The target was a peptidase inhibitor family I36 protein from Streptomycetaceae, possibly a single domain of it.

Target sequence: MAAAFLAGSSGSASADSSDCKSGWVCLWDYPGYDGAAWSAASGPGYYTVGSKVQGKVSSIWNNSSRTVYLWSECDNYIVLGPGASVYDLSDYNCGGTVYNTWNNRTDSLDIV

Starting nanobody, numbered sequentially along its chain: EVQLVESGGGLVQAGGSLRLSCVASGITSSGFVMAWYRQPPGNERDWVATIYPLETEYADSVKGRFTVSRDNAKNTLYLQMNSLEPEDTATYYCWDRRRGIWGQGTLVTVSS

Predicted structure:
């Protein structure tokens, strides 16, 4: 079975942005749920990462009540449960060396 | 490079059961999301079920009667079909979403 990362946050309430509304899944170009470029998706479905953050995603917040799967060229995937977040995608190994990370690699997601 | 081959179709009486298989070759880890579709004679292809890494979704018409599973060691997706009805008559296809590829299909005929 391919390796899976279960995203979570100790003190998950600190992982918010006032622009990321309830029910949204938001993606930013900088770590820490902030940055000049960001994008959002809402409702169940399959989404490609929006052009504003394509190839740049460094943080993600699932501000929804649904499960989110993140996809990339990596041989693994990341799961975000309701309210979960990833402060810095560079902390997630893509495979191979520890320097090969999810940073700037998320290309699509499912909201289930 | 990647091929999907369905098998297990055949003629069965109403109320009976069949198990379909879909064997994937040339891939071990990148088929995280797979699905079953069916095409009744003279009709369009209908969604049956989708399997994600941690959950499965079913069309209302098959819920409770059909079960999807997979064996990652064998790169095989299964569809267990119980309580079959004549309306289940169709060619059944498996689908690998990431690669956008379909199998050739296996015919299921349910006689009344």
């Amino acid at each position: 079975m391919a390796a899976a990362f279960l995203a979570g946050s100790s003190g998950s309430a600190s992982a918010d942005s006032s622009d990321c509304k309830s029910g949204w899944v938001c993606l930013w170009d900088y770590p820490g749920y902030d940055g000049a470029a960001w994008s959002a998706a809402s409702g169940p479905g399959y989404y490609t990462v929006g052009s504003k953050v394509q190839g740049k995603v460094s943080s993600i917040w699932n501000n929804s009540s649904r499960t989110v799967y993140l996809w990339s060229e990596c041989d693994n995937y990341i799961v975000l449960g309701p309210g979960a977040s990833v402060y810095d995608l560079s902390d997630y190994n893509c495979g191979g060396t520890v320097y090969n990370t999810w940073n700037n690699r998320t290309d699509s997601l499912d909201i289930v | 490079e990647v091929q999907l081959v369905e098998s297990g179709g055949g003629l069965v009486q109403a109320g009976g059961s069949l198990r379909l298989s879909c064997v994937a070759s040339g891939i071990t880890s990148s088929g995280f999301v797979m699905a079953w579709y069916r095409q009744p004679p003279g009709n369009e292809r209908d969604w049956v079920a989708t399997i994600y890494p941690l959950e499965t979704e079913y069309a209302d018409s098959v819920k409770g009667r059909f079960t999807v599973s997979r064996d990652n060691a064998k790169n095989t997706l299964y569809l267990q079909m119980n309580s079959l009805e004549p309306e289940d008559t169709a060619t059944y296809y498996c689908w690998d979403r990431r690669r956008g590829i379909w199998g050739q299909g296996t015919l299921v005929t349910v006689s009344s």

All structures and binding effects described here were computed, and none was observed in an experiment.

## Round 1: CDR3

The binder received R97L and R98S. R97 had rested against target Y46 and formed a salt bridge with target D110, while R98 hydrogen-bonded to the backbone of target S72. The predicted effect was strongly negative. The variant could not be placed reliably, perhaps because both arginines' polar contacts were removed with nothing to compensate.

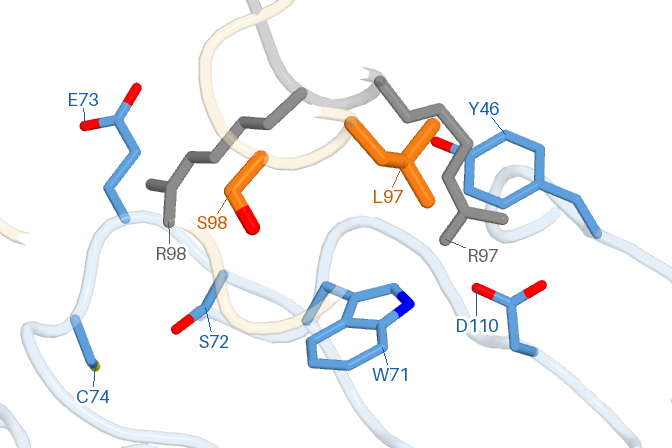
R97L and R98S near target Y46, S72 and D110, with old side chains gray, new ones orange and target residues blue. Throughout, dashed lines are the polar contacts of just the one model drawn; the text follows the consensus of the predictions, so the two can differ.

## Round 2: CDR1 and CDR2

The changes were S29K, V33L, Y52N and P53Y. On the target, S29 had grazed A2, V33 touched W71, Y52 lay against Y69, D110 and V112, and P53 met Y69, W71 and Y77. The variant came out far behind in the prediction. Its position was uncertain, and larger side chains at 33 and 53 may have crowded the target's aromatic rings.

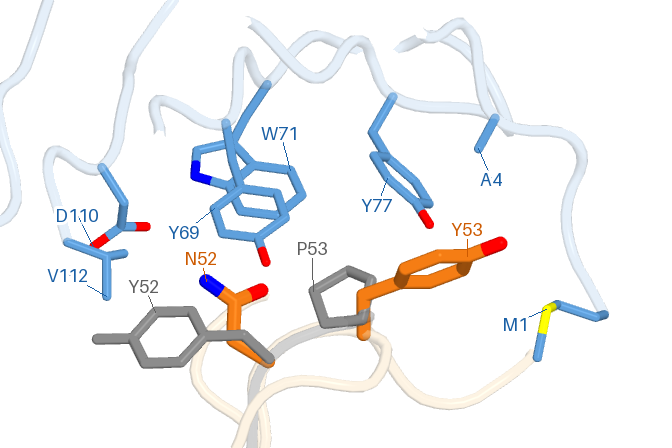
Y52N and P53Y, overlaid on the earlier pose, near target Y69, W71 and Y77.

## Round 3: all three loops

S29E, F32L, Y52H and R98W were combined. Besides the contacts of S29, Y52 and R98, this involved F32, which had touched target A2, W71, D75, N76 and Y77. By the model, the variant was much less likely to bind. No dependable complex emerged, so the cause was unclear, though an added glutamate might suit this acidic surface poorly.

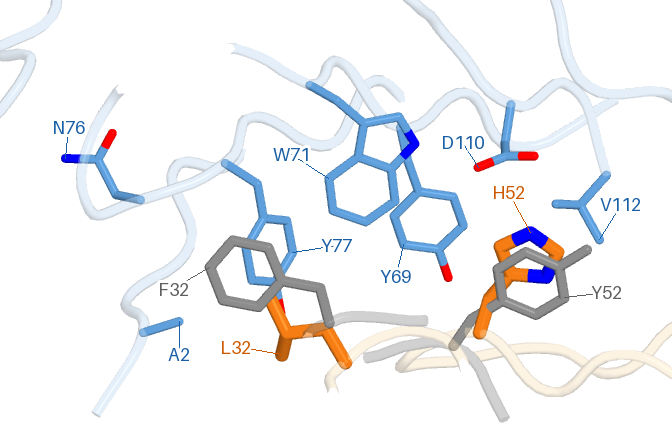
F32L and Y52H near target Y69, W71, Y77 and D110.

## Round 4: CDR1 and CDR3

S29K replaced the serine that skimmed target A2, and G100N replaced a glycine with no lasting target contact. The pair was predicted to strengthen binding and became the parent sequence. K29 hydrogen-bonded to the backbone of target D75, and binder R98 gained a salt bridge with target D107. N100 made no stable contact. Lysine's reach and charge plausibly helped, but neither change was tested alone.

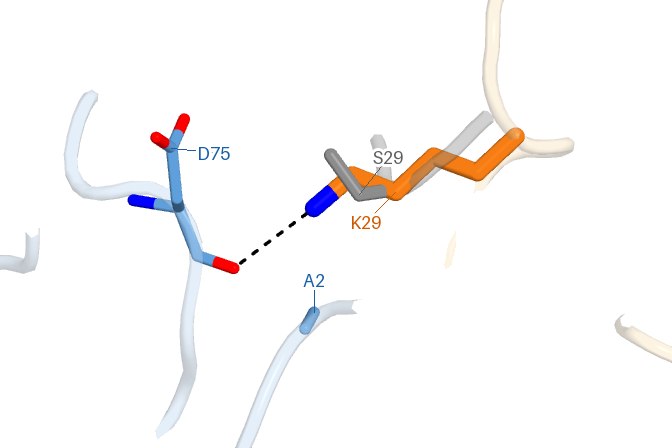
S29K near target A2 and D75.

## Round 5: CDR2 and CDR3

This round brought Y52F, L54F, E55D and R97N. Y52 and R97 had both touched target D110. L54 and E55 had hydrogen-bonded to target Y69, the leucine through its backbone, and also touched target V79 and V112, respectively. The variant fell far behind the parent sequence in the prediction.

The CDR2 contacts survived, and F54 also reached target Y77, but N97 left both Y46 and D110 of the target. Binder K29 and R98 lost their earlier bonds, although R98 found target D75. Weaker anchoring by CDR3 was a likely cause.

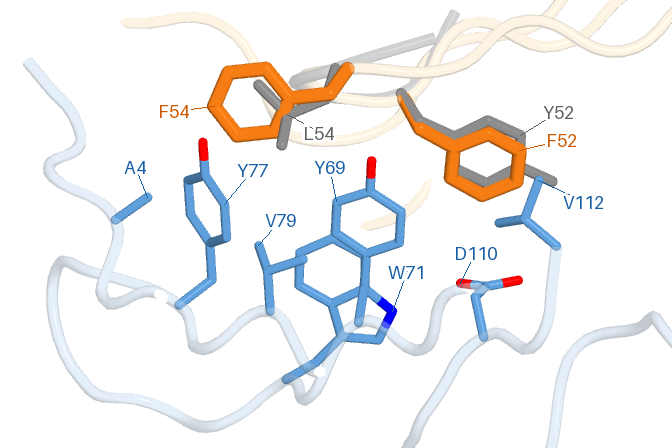
L54F and Y52F near target Y69, Y77, V79 and D110.

## Round 6: CDR2

P53M and E55L replaced the proline against target Y69, W71 and Y77 and the glutamate bonded to target Y69. They were predicted to weaken binding greatly, and no trustworthy pose was found. Methionine lacks proline's backbone rigidity and leucine's side chain cannot hydrogen-bond, so either could have mattered.

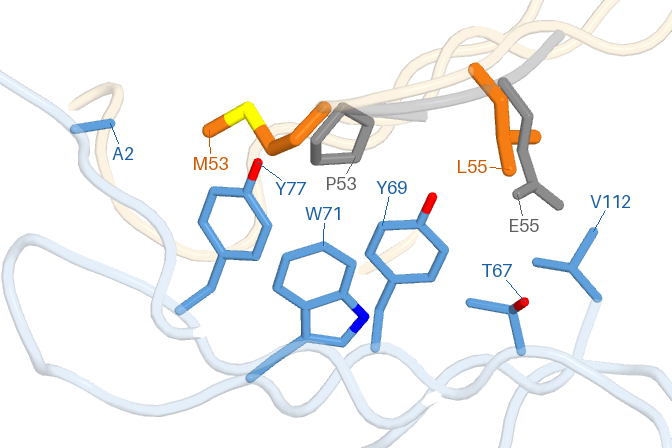
P53M and E55L near target Y69, W71, Y77 and V112.

## Round 7: CDR2

Y52H and E55P altered two residues that had each touched target Y69 and V112. The predicted effect was large and negative, with the binder's placement unresolved. Proline could not reproduce the glutamate's hydrogen bond and may have distorted the loop, while histidine offered less contact surface than tyrosine.

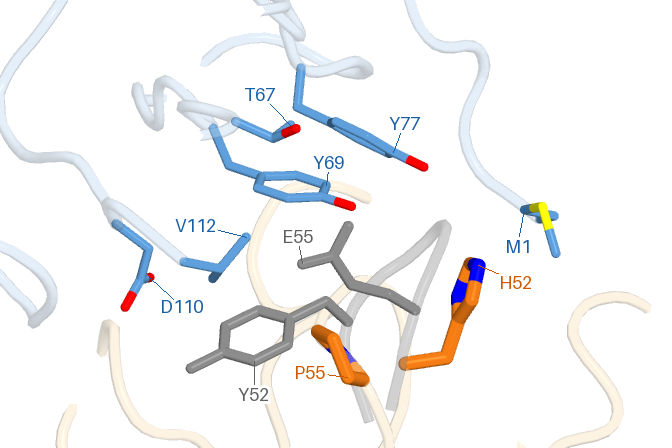
Y52H and E55P near target Y69, D110 and V112.

## Round 8: CDR1 and CDR2

The changes were K29Q, Y52A, L54I and E55L. K29 had bonded to the backbone of target D75, and the other three had surrounded target Y69. The model rated binding as far less likely and settled on no clear arrangement. Remodelling so much of the surface around that tyrosine probably cost both shape fit and polar contact.

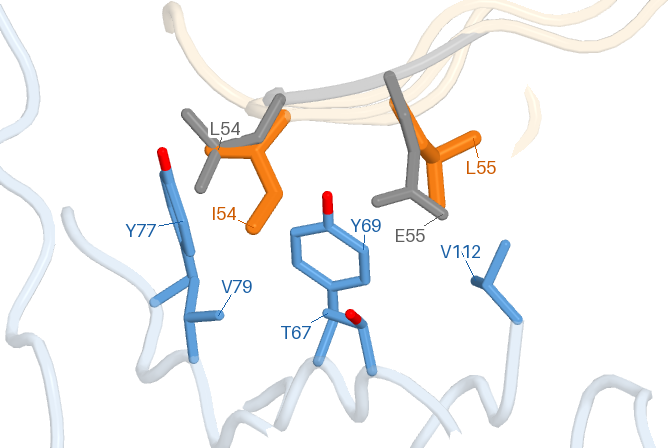
E55L and L54I, overlaid on the earlier pose, near target Y69, V79 and V112.

## Round 9: all three loops

K29N, F32Y, P53T and R97K came together. K29 and F32 had contacted target D75, F32 and P53 shared target W71 and Y77, and R97 paired with target D110. In the prediction, this variant trailed by a wide margin. Lysine kept the charge at 97, yet the pose was unreliable, and no single change could be blamed.

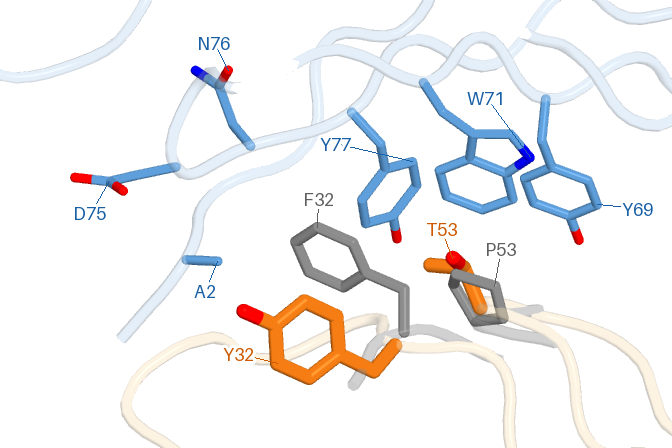
F32Y and P53T, overlaid on the earlier pose, near target Y69, W71, D75 and Y77.

## Round 10: CDR1 and CDR3

F32N replaced the ring lying against target W71 and D75 to Y77, and R98Y replaced the arginine bonded to target S72 and D107. The predicted effect was negative. Neither new residue held a contact, and the binder shifted, moving its K29 hydrogen bond from the backbone of target D75 to that of C74. Asparagine was probably too small and polar to stand in for the ring.

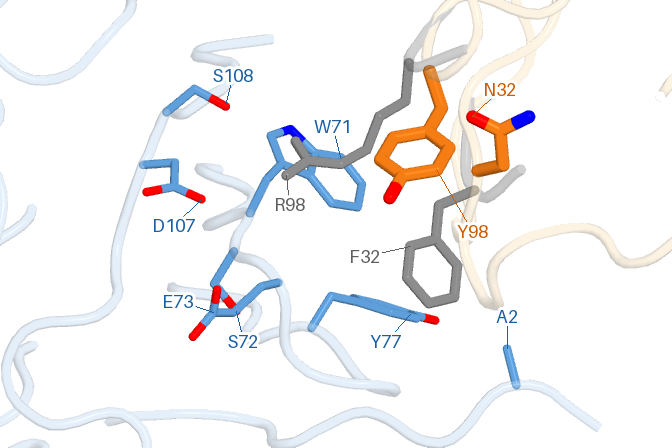
F32N and R98Y near target W71, S72, Y77 and D107.

## Round 11: all three loops

F32N, P53T, E55F and R98Q were introduced. F32 and P53 had flanked target W71, E55 bonded to target Y69, and R98 reached target S72 and D107. Binding was predicted to weaken sharply, and no credible complex formed. Disturbing contacts with all of the target's Y69, W71 and Y77 offered one explanation.

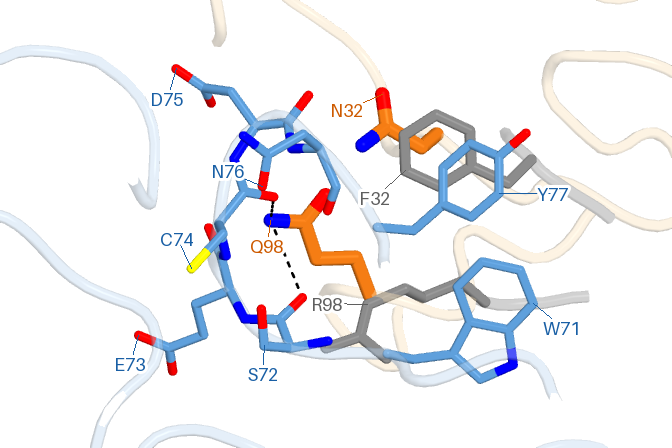
F32N and R98Q near target W71, S72, C74 and Y77.

## Round 12: CDR1 and CDR2

The binder took F32W, V33L, Y52R and P53I. The old residues at 32, 33 and 53 had all touched target W71, while Y52 lay beside target D110. The variant came out far behind in the prediction, without a well-defined pose. Each neighbour of that tryptophan had grown, suggesting crowding, and the arginine's own effect could not be separated.

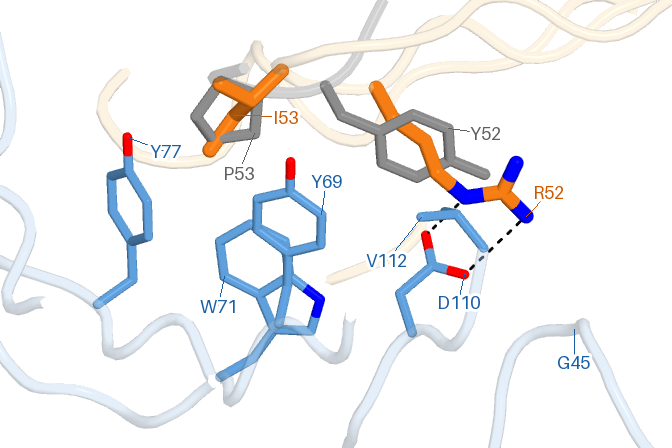
Y52R and P53I near target Y69, W71, Y77 and D110.

## Round 13: CDR1 and CDR3

F32Y added a hydroxyl to the ring beside target W71 and Y77, and R97N shortened the residue touching target Y46 and D110. By the model, binding became much less likely. The placement was doubtful, but round 5 had also carried N97 and had lost those contacts, making it the likelier cause.

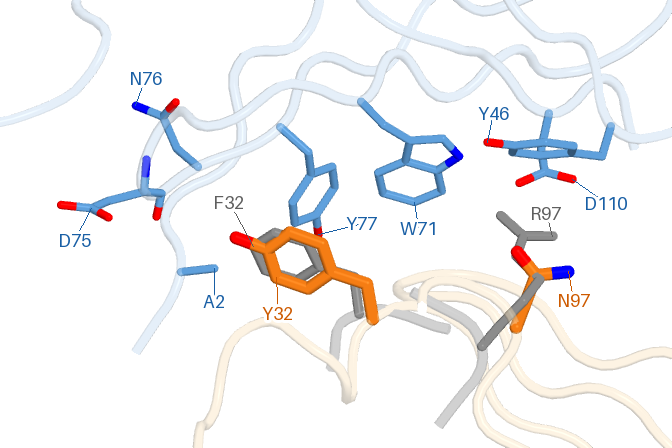
F32Y and R97N near target Y46, W71, Y77 and D110.

## Round 14: CDR1 and CDR3

F32Y was paired with R98K. F32 had covered target W71 and D75 to Y77, and R98 had bonded to target S72 and D107. Predicted binding was essentially unchanged, and the parent sequence stayed. Y32 kept the aromatic contacts and hydrogen-bonded to the backbone of target D75, while K98 only brushed target C74. Tyrosine thus seemed tolerable, though a gain there could have masked a loss at 98.

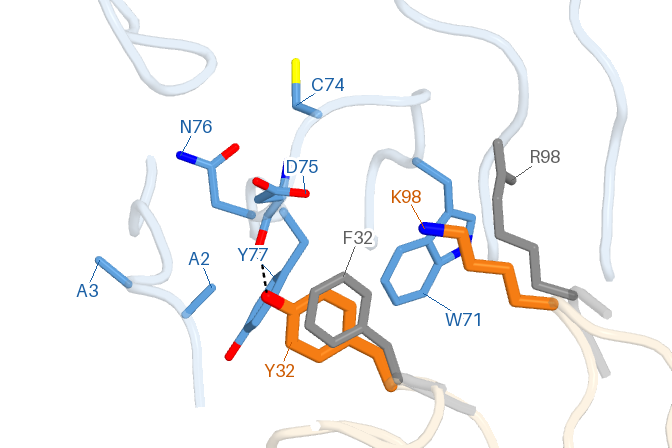
F32Y and R98K near target W71, C74, D75 and Y77.

## Round 15: all three loops

The changes were V33A, Y52R, R97L and R98Q. On the target, V33 had touched W71, Y52 lay against Y69, D110 and V112, R97 met Y46 and D110, and R98 bonded to S72 and D107. The variant came out far ahead in the prediction and became the parent sequence.

A33 still touched target W71. R52 kept the tyrosine's contacts and took over the salt bridge to target D110. L97 nestled against target Y46 and hydrogen-bonded to it through its backbone, and binder W95 and N100 also reached that ring. Q98 hydrogen-bonded to the backbones of target S72 and C74, while binder K29 lost its backbone bond to target D75.

R97L, R98Q and Y52R had each appeared in losing variants, so context evidently mattered. Supplying the charge from position 52 may have freed CDR3 to close around target Y46, but no change was isolated.

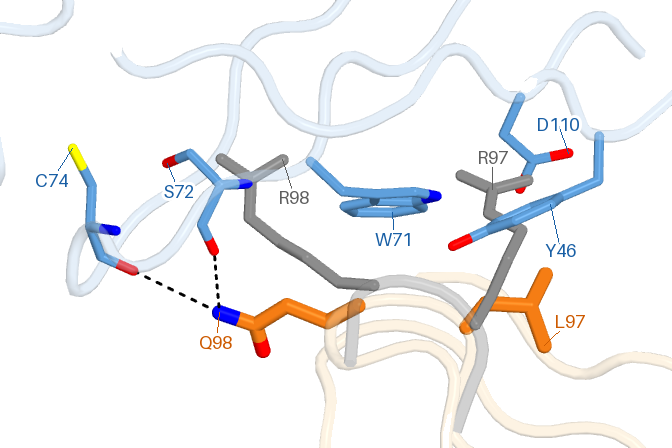
R98Q and R97L near target Y46, S72 and C74, with the old binder overlaid on the new pose.

## Round 16: CDR1 and CDR3

A33F enlarged the residue beside target W71, and Q98S shortened the one bonded to target S72 and C74. The predicted effect was strongly negative. F33 touched target Y46, W71 and D110, and binder K29 met target E73 and D75. However, S98 held no contact, and binder W95 and N100 left target Y46. The ring may have wedged CDR3 away, and serine was probably too short to replace glutamine.

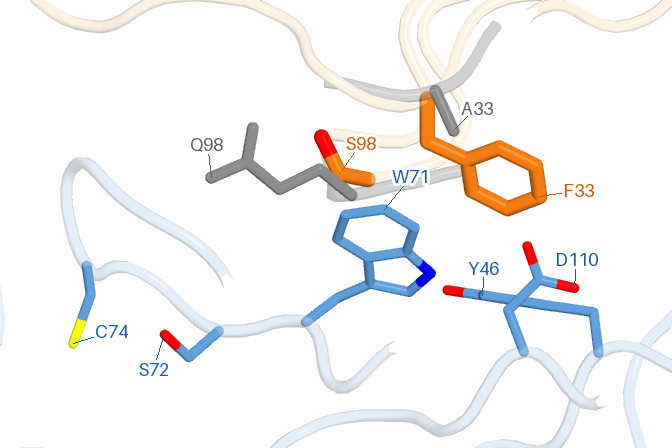
A33F and Q98S near target Y46, W71, S72 and C74.

## Round 17: all three loops

F32Y, R52G, L54I and N100D were combined. On the target, F32 had touched W71 and Y77, R52 paired with D110, L54 met Y69 and V79, and N100 touched Y46. The set was predicted to weaken binding severely and gave no reliable pose. Losing the salt bridge while adding negative charge was a plausible reason.

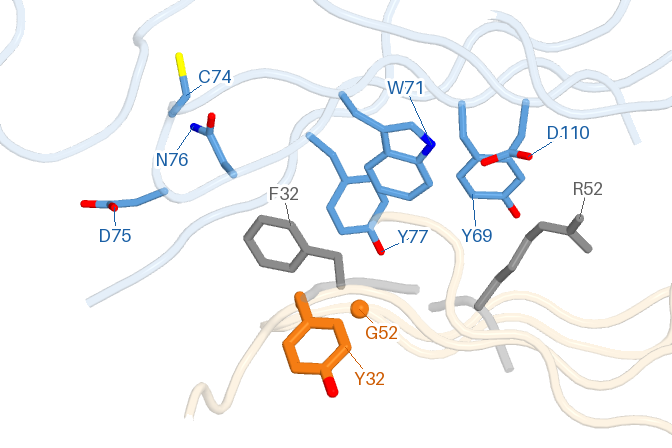
F32Y and R52G near target Y69, W71, Y77 and D110.

## The resulting design

The best design came from round 15 and was far ahead of the start in predicted binding. It carried S29K, V33A, Y52R, R97L, R98Q and G100N, and in its confidently modelled complex K29 formed a salt bridge with target D75.

Final sequence: EVQLVESGGGLVQAGGSLRLSCVASGITKSGFAMAWYRQPPGNERDWVATIRPLETEYADSVKGRFTVSRDNAKNTLYLQMNSLEPEDTATYYCWDLQRNIWGQGTLVTVSS

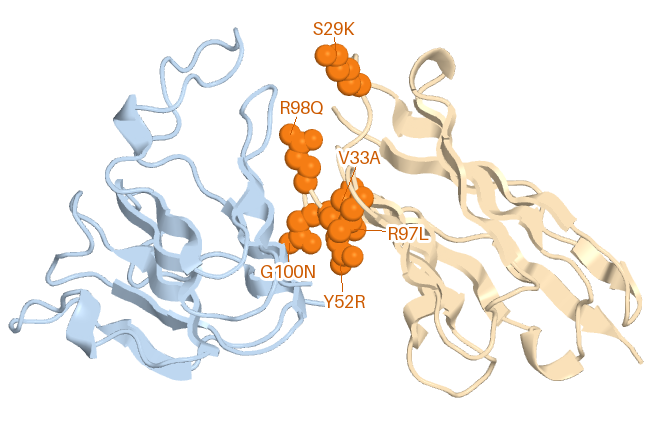
The final complex, with the target pale blue, the binder pale orange and side chains differing from the start as orange spheres.

The predictions favored a close fit to the target's aromatic strand residues. Against target Y69, W71 and Y77, this meant binder F32 (or possibly tyrosine), a small residue at 33, and the original P53, L54 and E55. Target Y46 was best met by a nonpolar L97, supported by binder W95 and N100. For polar contacts, the predictions favored binder R52 at target D110, K29 at target D75, and Q98 reaching the backbone of the target's S72 to C74 loop.

They disfavored bulk at binder position 33, replacements at 53 to 55, asparagine at 32 or 97, serine at 98, and leaving target D110 without a positive partner. Because changes always came in groups, these preferences were best read as features of a combination.